# Substitutions in a minibinder against Immunity protein 8

The target was Immunity protein 8 from Nitrobacteraceae.

Target sequence: MSEEAPSYVGPHEGREFDLMIAGQKHLSMFVFEGSEKYTDYPDPRFDEFVANGRFVKAEKIEKYTLSNGRELSTRYVLYADAQEAWRIPAMLMVQSLYLTLLPGRRPDLERVIGELLGYDRADVEQFITWLRQP

Starting binder sequence: MSLKERKKFLQGLLAFANEKLKQVNDILDYLSKFGGGKEDKEYMRILRKIRAHIKMLKKELRQMIREVEAKM

Structure prediction before any mutation:
Amino acid sequence: MSEEAPSYVGPHEGREFDLMIAGQKHLSMFVFEGSEKYTDYPDPRFDEFVANGRFVKAEKIEKYTLSNGRELSTRYVLYADAQEAWRIPAMLMVQSLYLTLLPGRRPDLERVIGELLGYDRADVEQFITWLRQP
Amino acid sequence: MSLKERKKFLQGLLAFANEKLKQVNDILDYLSKFGGGKEDKEYMRILRKIRAHIKMLKKELRQMIREVEAKM
């Protein structure tokens, strides 16, 4: 049985840098929520490889208003293999569309997200199934 | 949220979807003319999946707008 945690962490959480260095993952995205305080950071080991040009880095802050009028902000930090830098604008486009969610989850977007992040299809489908439970 | 406010919100999302569709089509047009490497082909494949989603989103948004209008 998997870890069974309902507060699911992604299948690559904690291993993003190692998987990218090994060439088994080509894009990582880290998401931080909060107004102005970002206490979680990406793995600091990425910085050396951004500086030497092996990885490229992008950051984006999205702000939105909840239905109850509260405003939230989300900071995205992305790293990609320089040879596959296209993954960054593709992921950012997907994220912007994700913020326009209509009723129900969008399995097609989750599948694209999983593909961009290098997740196994089986893990993606299991996650989608878990999210759609009542 | 009033029906008028809901309609305006949905129209805003539809305009956003149209903007994204144009961006995707422009990138695909460029890559089809000037791209050719493996990475460009993978990008195009992902962009086509994103485009399919945007088209579905627009269809659903138009239906939701019609439903709001029918209640006004």

All structures and effects described here came from computation, and none was measured by experiment.

## 1. K49S and M56D

In the binder's second helix, K49 lay against target V112 and formed a salt bridge with E115, while M56 only grazed target R106 and D108. Substituting both reduced predicted binding. The candidate could not be placed reliably on the target, so neither the shorter serine nor the new negative charge could be singled out.

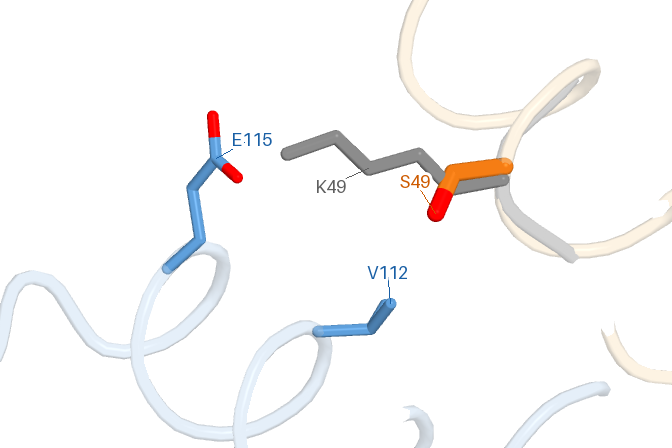
K49S, overlaid on the earlier pose near target V112 and E115, with the old side chain gray, the new one orange and target residues blue. In every panel, a dashed line is a polar contact in that particular model; the description keeps to bonds found in a majority of the models.

## 2. K49W

This candidate changed only binder K49, exchanging the lysine that met target V112 and E115 for tryptophan. Predicted binding was reduced relative to the starting design. No dependable pose emerged, although a rigid double ring may have been too bulky for a place that held a flexible chain.

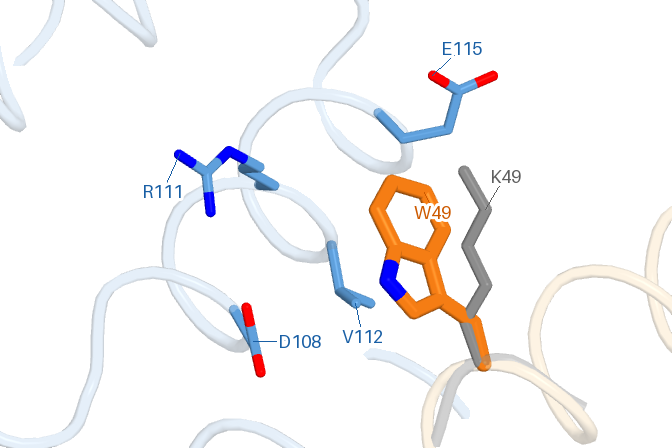
K49W beside target D108, R111, V112 and E115.

## 3. Q23I and R45K

Binder Q23, in the first helix, brushed target M93, and binder R45, in the second, formed a salt bridge with target E115. Together the substitutions greatly reduced predicted binding. The modelled complex was too uncertain to yield new contacts. Lysine kept the positive charge and Q23 had made little contact, so the old interactions offered no clear explanation.

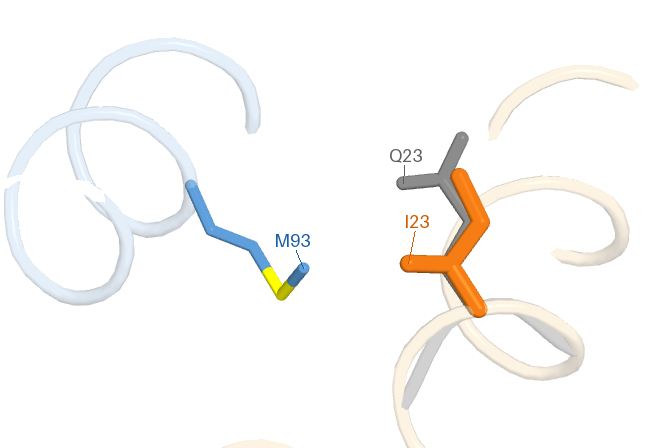
Q23I, overlaid on the earlier pose next to target M93.

## 4. E39R

Binder E39, in the second helix, hydrogen-bonded to target W86 but also pressed against E84, bringing negative charges together. Reversing its charge greatly improved predicted binding, and this candidate became the best design so far. R39 rested against target Q83 and formed hydrogen bonds with it, including to its backbone. Relief of the repulsion from E84 probably helped, perhaps along with the new bonds.

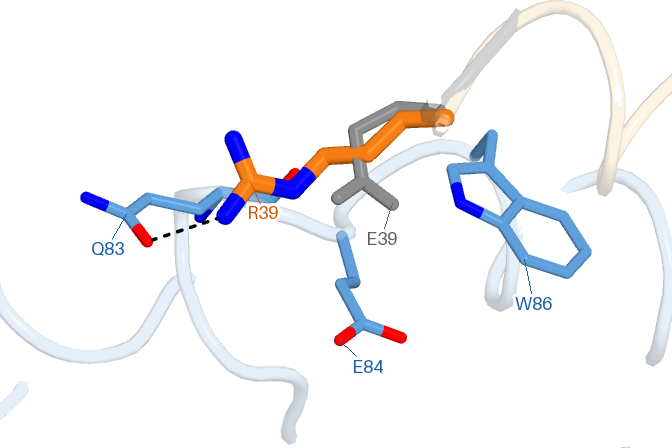
E39R with target Q83, E84 and W86.

## 5. R39L and Y43M

Binder R39 hydrogen-bonded to target Q83, and Y43, a helical turn along, sat against target W86 and A90. With leucine and methionine in their places, predicted binding was sharply reduced. No trustworthy binding arrangement was found. Losing the arginine's polar contacts, the tyrosine's aromatic ring or both could have been responsible.

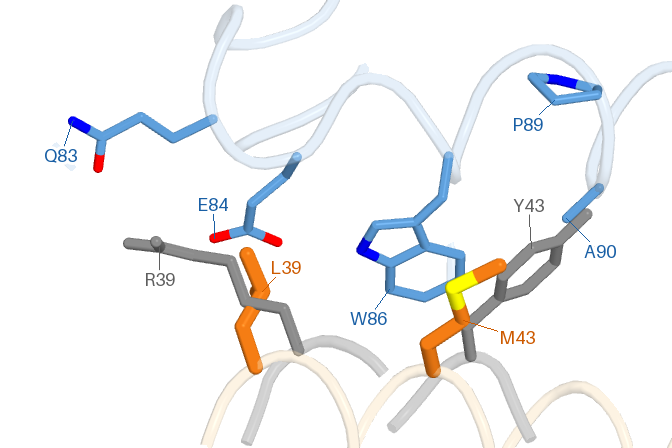
R39L and Y43M near target Q83, E84, W86, P89 and A90.

## 6. K49I and H53G

Binder K49 met target V112 and E115, while binder H53 lay among target R106, D108 and L109 and hydrogen-bonded to D108. The pair of substitutions left predicted binding much reduced.

I49 kept the V112 contact without the salt bridge, and G53 hardly reached D108 or L109. New contacts from binder F9 to target S67 and binder I50 to target V112 did not compensate. Glycine removes a side chain and tends to destabilize helices, making it a plausible cause, but it was not tested alone.

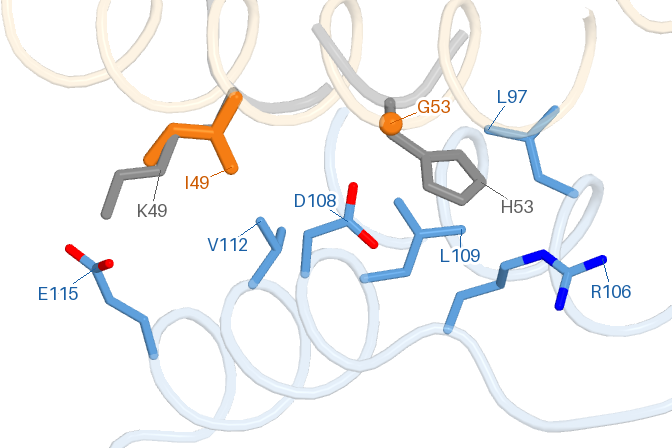
H53G and K49I with target L97, R106, D108, L109, V112 and E115.

## 7. I50Y

Binder I50 nestled against M93 and V94, hydrophobic residues on a target helix. Tyrosine here greatly reduced predicted binding. The candidate had no well-defined position on the target. A likely reading was that the longer ring and its polar hydroxyl did not fit a snug, nonpolar site.

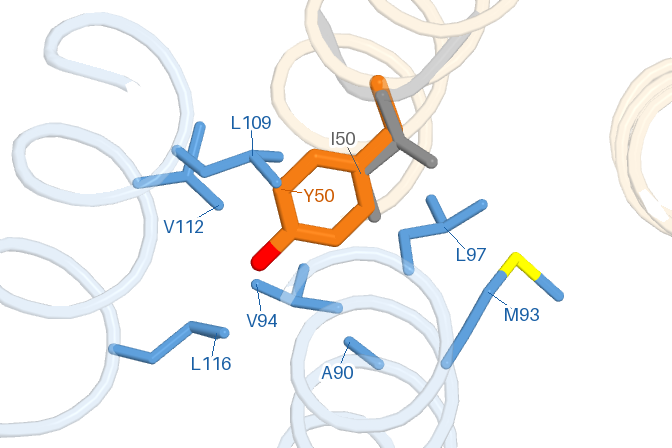
I50Y, overlaid on the earlier pose among target A90, M93, V94, L97, L109, V112 and L116.

## 8. H53M

Methionine replaced binder H53, which touched target R106, D108 and L109 and hydrogen-bonded to D108. The result was reduced predicted binding. M53 still met D108 and L109 and also reached target V112, but the hydrogen bond and the R106 contact were gone. Nonpolar bulk apparently could not stand in for histidine's polar ring beside the aspartate.

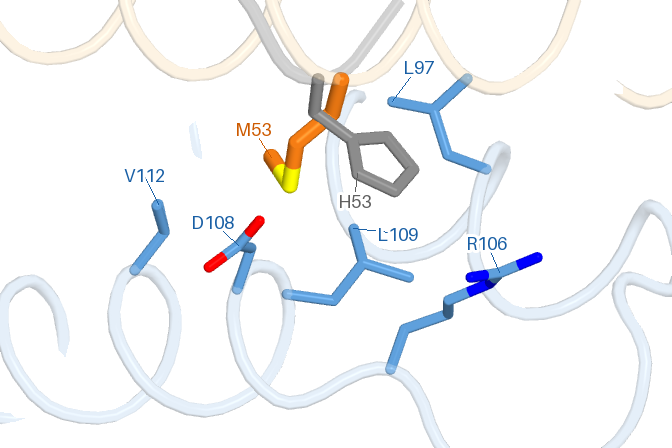
H53M among target L97, R106, D108, L109 and V112.

## 9. A17H and R39G

Binder A17, in the first helix, had no consistent contact with the target, whereas binder R39 hydrogen-bonded to target Q83. Predicted binding improved, and both substitutions were carried forward in the best design so far.

H17 now reached target T100, while G39 only skimmed target W86. The added histidine contact may have supplied the gain, though the two effects were not separated. The Q83 bonds were dispensable in this combination, suggesting that removing the acid had mattered most at position 39.

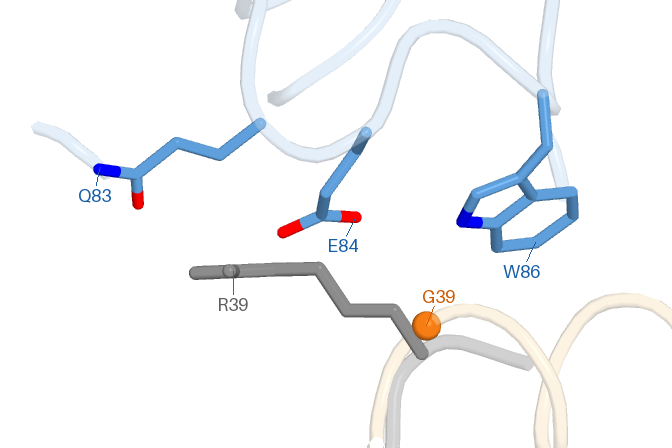
R39G near target Q83, E84 and W86.

## 10. K49L

Binder K49, still touching target V112 and paired with E115, was changed to leucine. Predicted binding was essentially unchanged, and the lysine was retained. L49 preserved the V112 contact and gave up the salt bridge. That charge pair therefore seemed optional, provided a side chain of suitable size covered the valine.

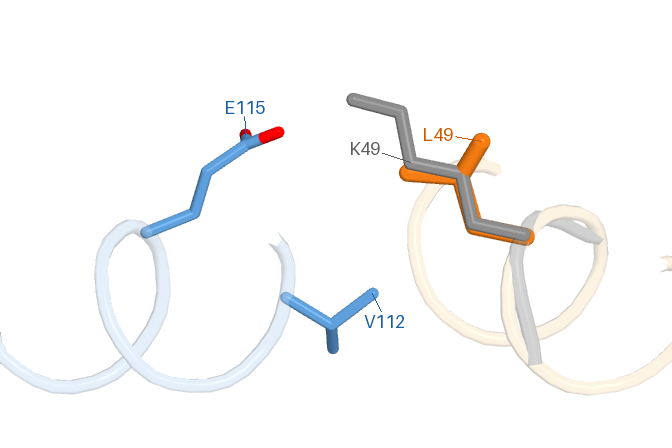
K49L beside target V112 and E115.

## 11. F9W

F9, in the binder's first helix, made no lasting contact with the target. Enlarging it to tryptophan left predicted binding about the same, so the substitution was not kept. W9 made only glancing contact with target L102, probably too far toward the edge of the interface to matter.

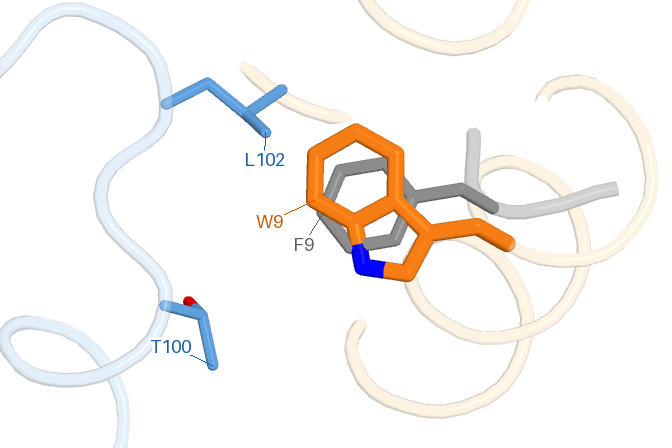
F9W with target T100 and L102.

## 12. R45N

Neutral asparagine replaced binder R45, a salt-bridge partner of target E115. There was no appreciable change in predicted binding, and R45 stayed. N45 did not engage the target consistently, but binder E42 gained a salt bridge with target R87, and binder I46 and K49 settled against target V112 and E115, respectively. These adjustments may have offset the lost pairing.

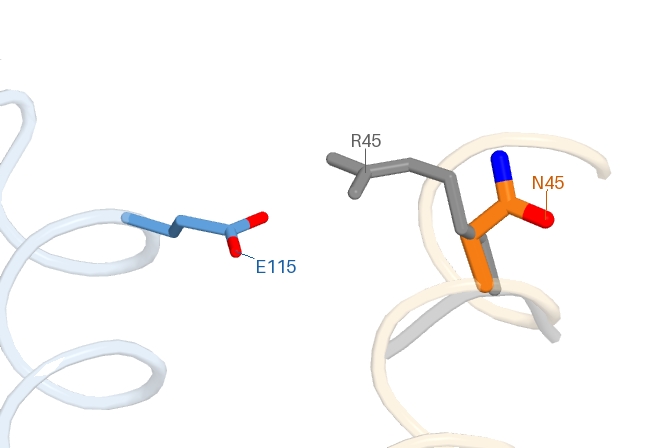
R45N next to target E115.

## 13. K49E and L61E

Glutamate replaced both binder K49, which met target V112 and E115, and binder L61, which leaned on target L102. Predicted binding was strongly reduced.

E49 still touched V112 but put a negative charge near E115, and E61 scarcely reached L102. Binder F16 and L57 lost their respective contacts with target S96 and L102, and binder H53 lost its hydrogen bond to target D108. Charge repulsion and poorer hydrophobic packing could both have contributed, in unknown shares.

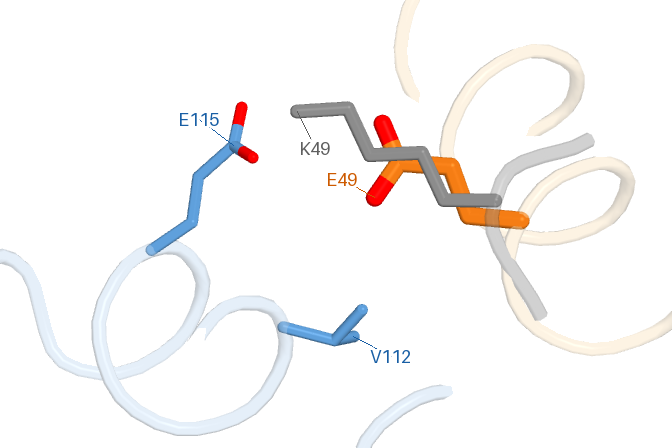
K49E beside target V112 and E115.

## 14. Y43M

Binder Y43, which rested on target W86 and A90, was changed to methionine on its own. This greatly reduced predicted binding. M43 kept W86 but lost A90. Although binder I50 gained target V112, the first helix loosened: L13, F16 and K20 lost contact with target L102, T100 and L97, respectively. The tyrosine ring seemed to help seat the whole binder, and its loss could have sufficed to explain candidate 5.

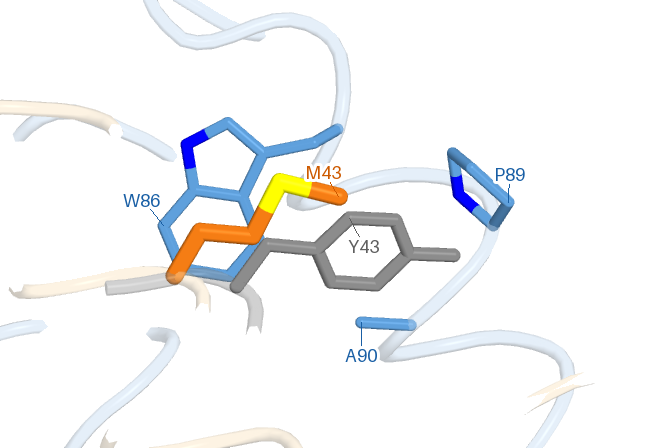
Y43M with target W86, P89 and A90.

## 15. L57R

Binder L57, in the second helix, made a hydrophobic contact with target L102. Arginine improved predicted binding and joined H17 and G39 in the best design so far.

R57 lay against target L101 instead, close to the like charge of target R106, and binder L13 lost its contact with L102. These contacts did not readily explain the gain. Possibly the arginine's long carbon chain covered L101 while its charged tip remained in water.

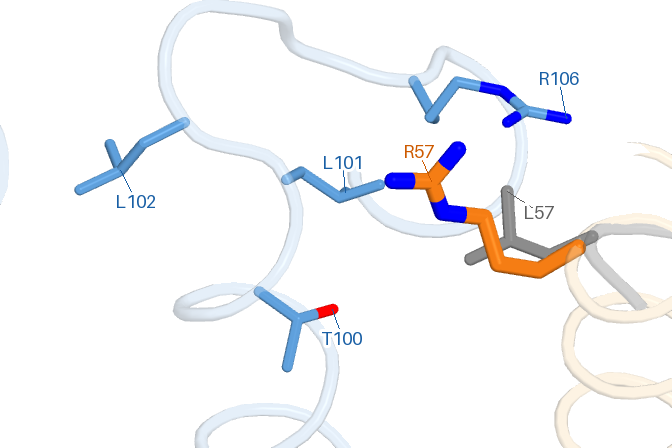
L57R among target T100, L101, L102 and R106.

## 16. I54W

Binder I54, which sat against target L97, became tryptophan. A large reduction in predicted binding followed. W54 met target V94 instead, and binder K20, I50 and R57 lost their respective contacts with target L97, M93 and L101. Binder L47 now touched M93, R57 shifted to target L102, and K20 came near the like charge of target K60. The bulky ring probably forced the helices into a poorer fit.

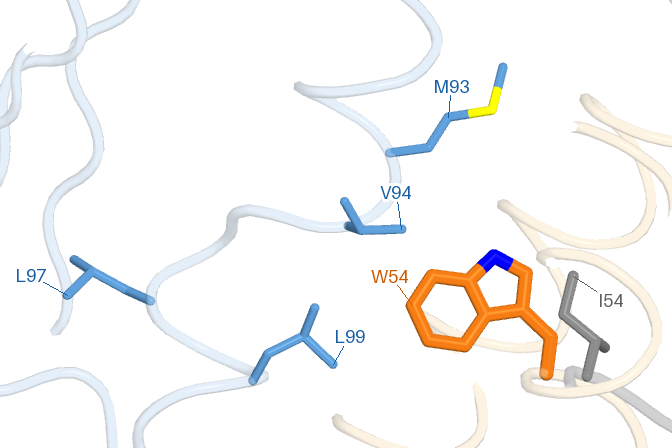
I54W with target M93, V94, L97 and L99.

## 17. M56K

Lysine replaced binder M56, which had only marginal contact with target R106 and D108. Predicted binding remained much as before, and the methionine was kept. K56 approached the positive R106 without evident cost, perhaps because a flexible side chain at the rim could stay solvated.

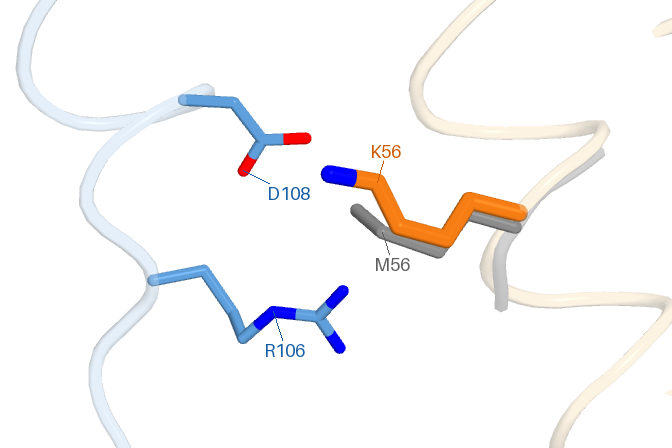
M56K near target R106 and D108.

## The overall best design

Candidate 15 was the best overall. It differed from the start by A17H, E39G and L57R, its interface was modelled with confidence, and its predicted binding was greatly improved over the starting design.

Final binder sequence: MSLKERKKFLQGLLAFHNEKLKQVNDILDYLSKFGGGKGDKEYMRILRKIRAHIKMRKKELRQMIREVEAKM

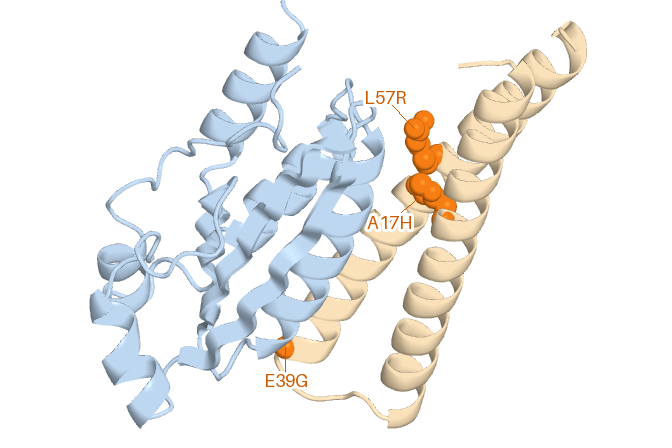
The whole final complex, with the target pale blue, the binder pale orange and the side chains that differ from the start as orange spheres.

## What the predictions favored

The predictions favored a closely fitted hydrophobic center on the binder's second helix. An aromatic Y43 covered target W86 and A90, with binder I46 also against W86, while compact isoleucines at 50 and 54 met target M93, V94 and L97. Beside them, the polar ring of binder H53 hydrogen-bonded to target D108, and arginine did better than leucine at 57. The first helix covered target M93, S96, L97 and T100 through L13, F16, H17, K20 and V24, though of these only position 17 was varied.

Near target E84 and E115, avoiding acids at binder positions 39 and 49 appeared more useful than keeping any particular polar bond. Either salt bridge to E115 could be given up individually, with asparagine at 45 or leucine at 49, and the peripheral positions 9 and 56 tolerated tryptophan and lysine, respectively. The clearest things to avoid, according to the predictions, were large aromatics at 49, 50 and 54, and loss of the rings at 43 and 53.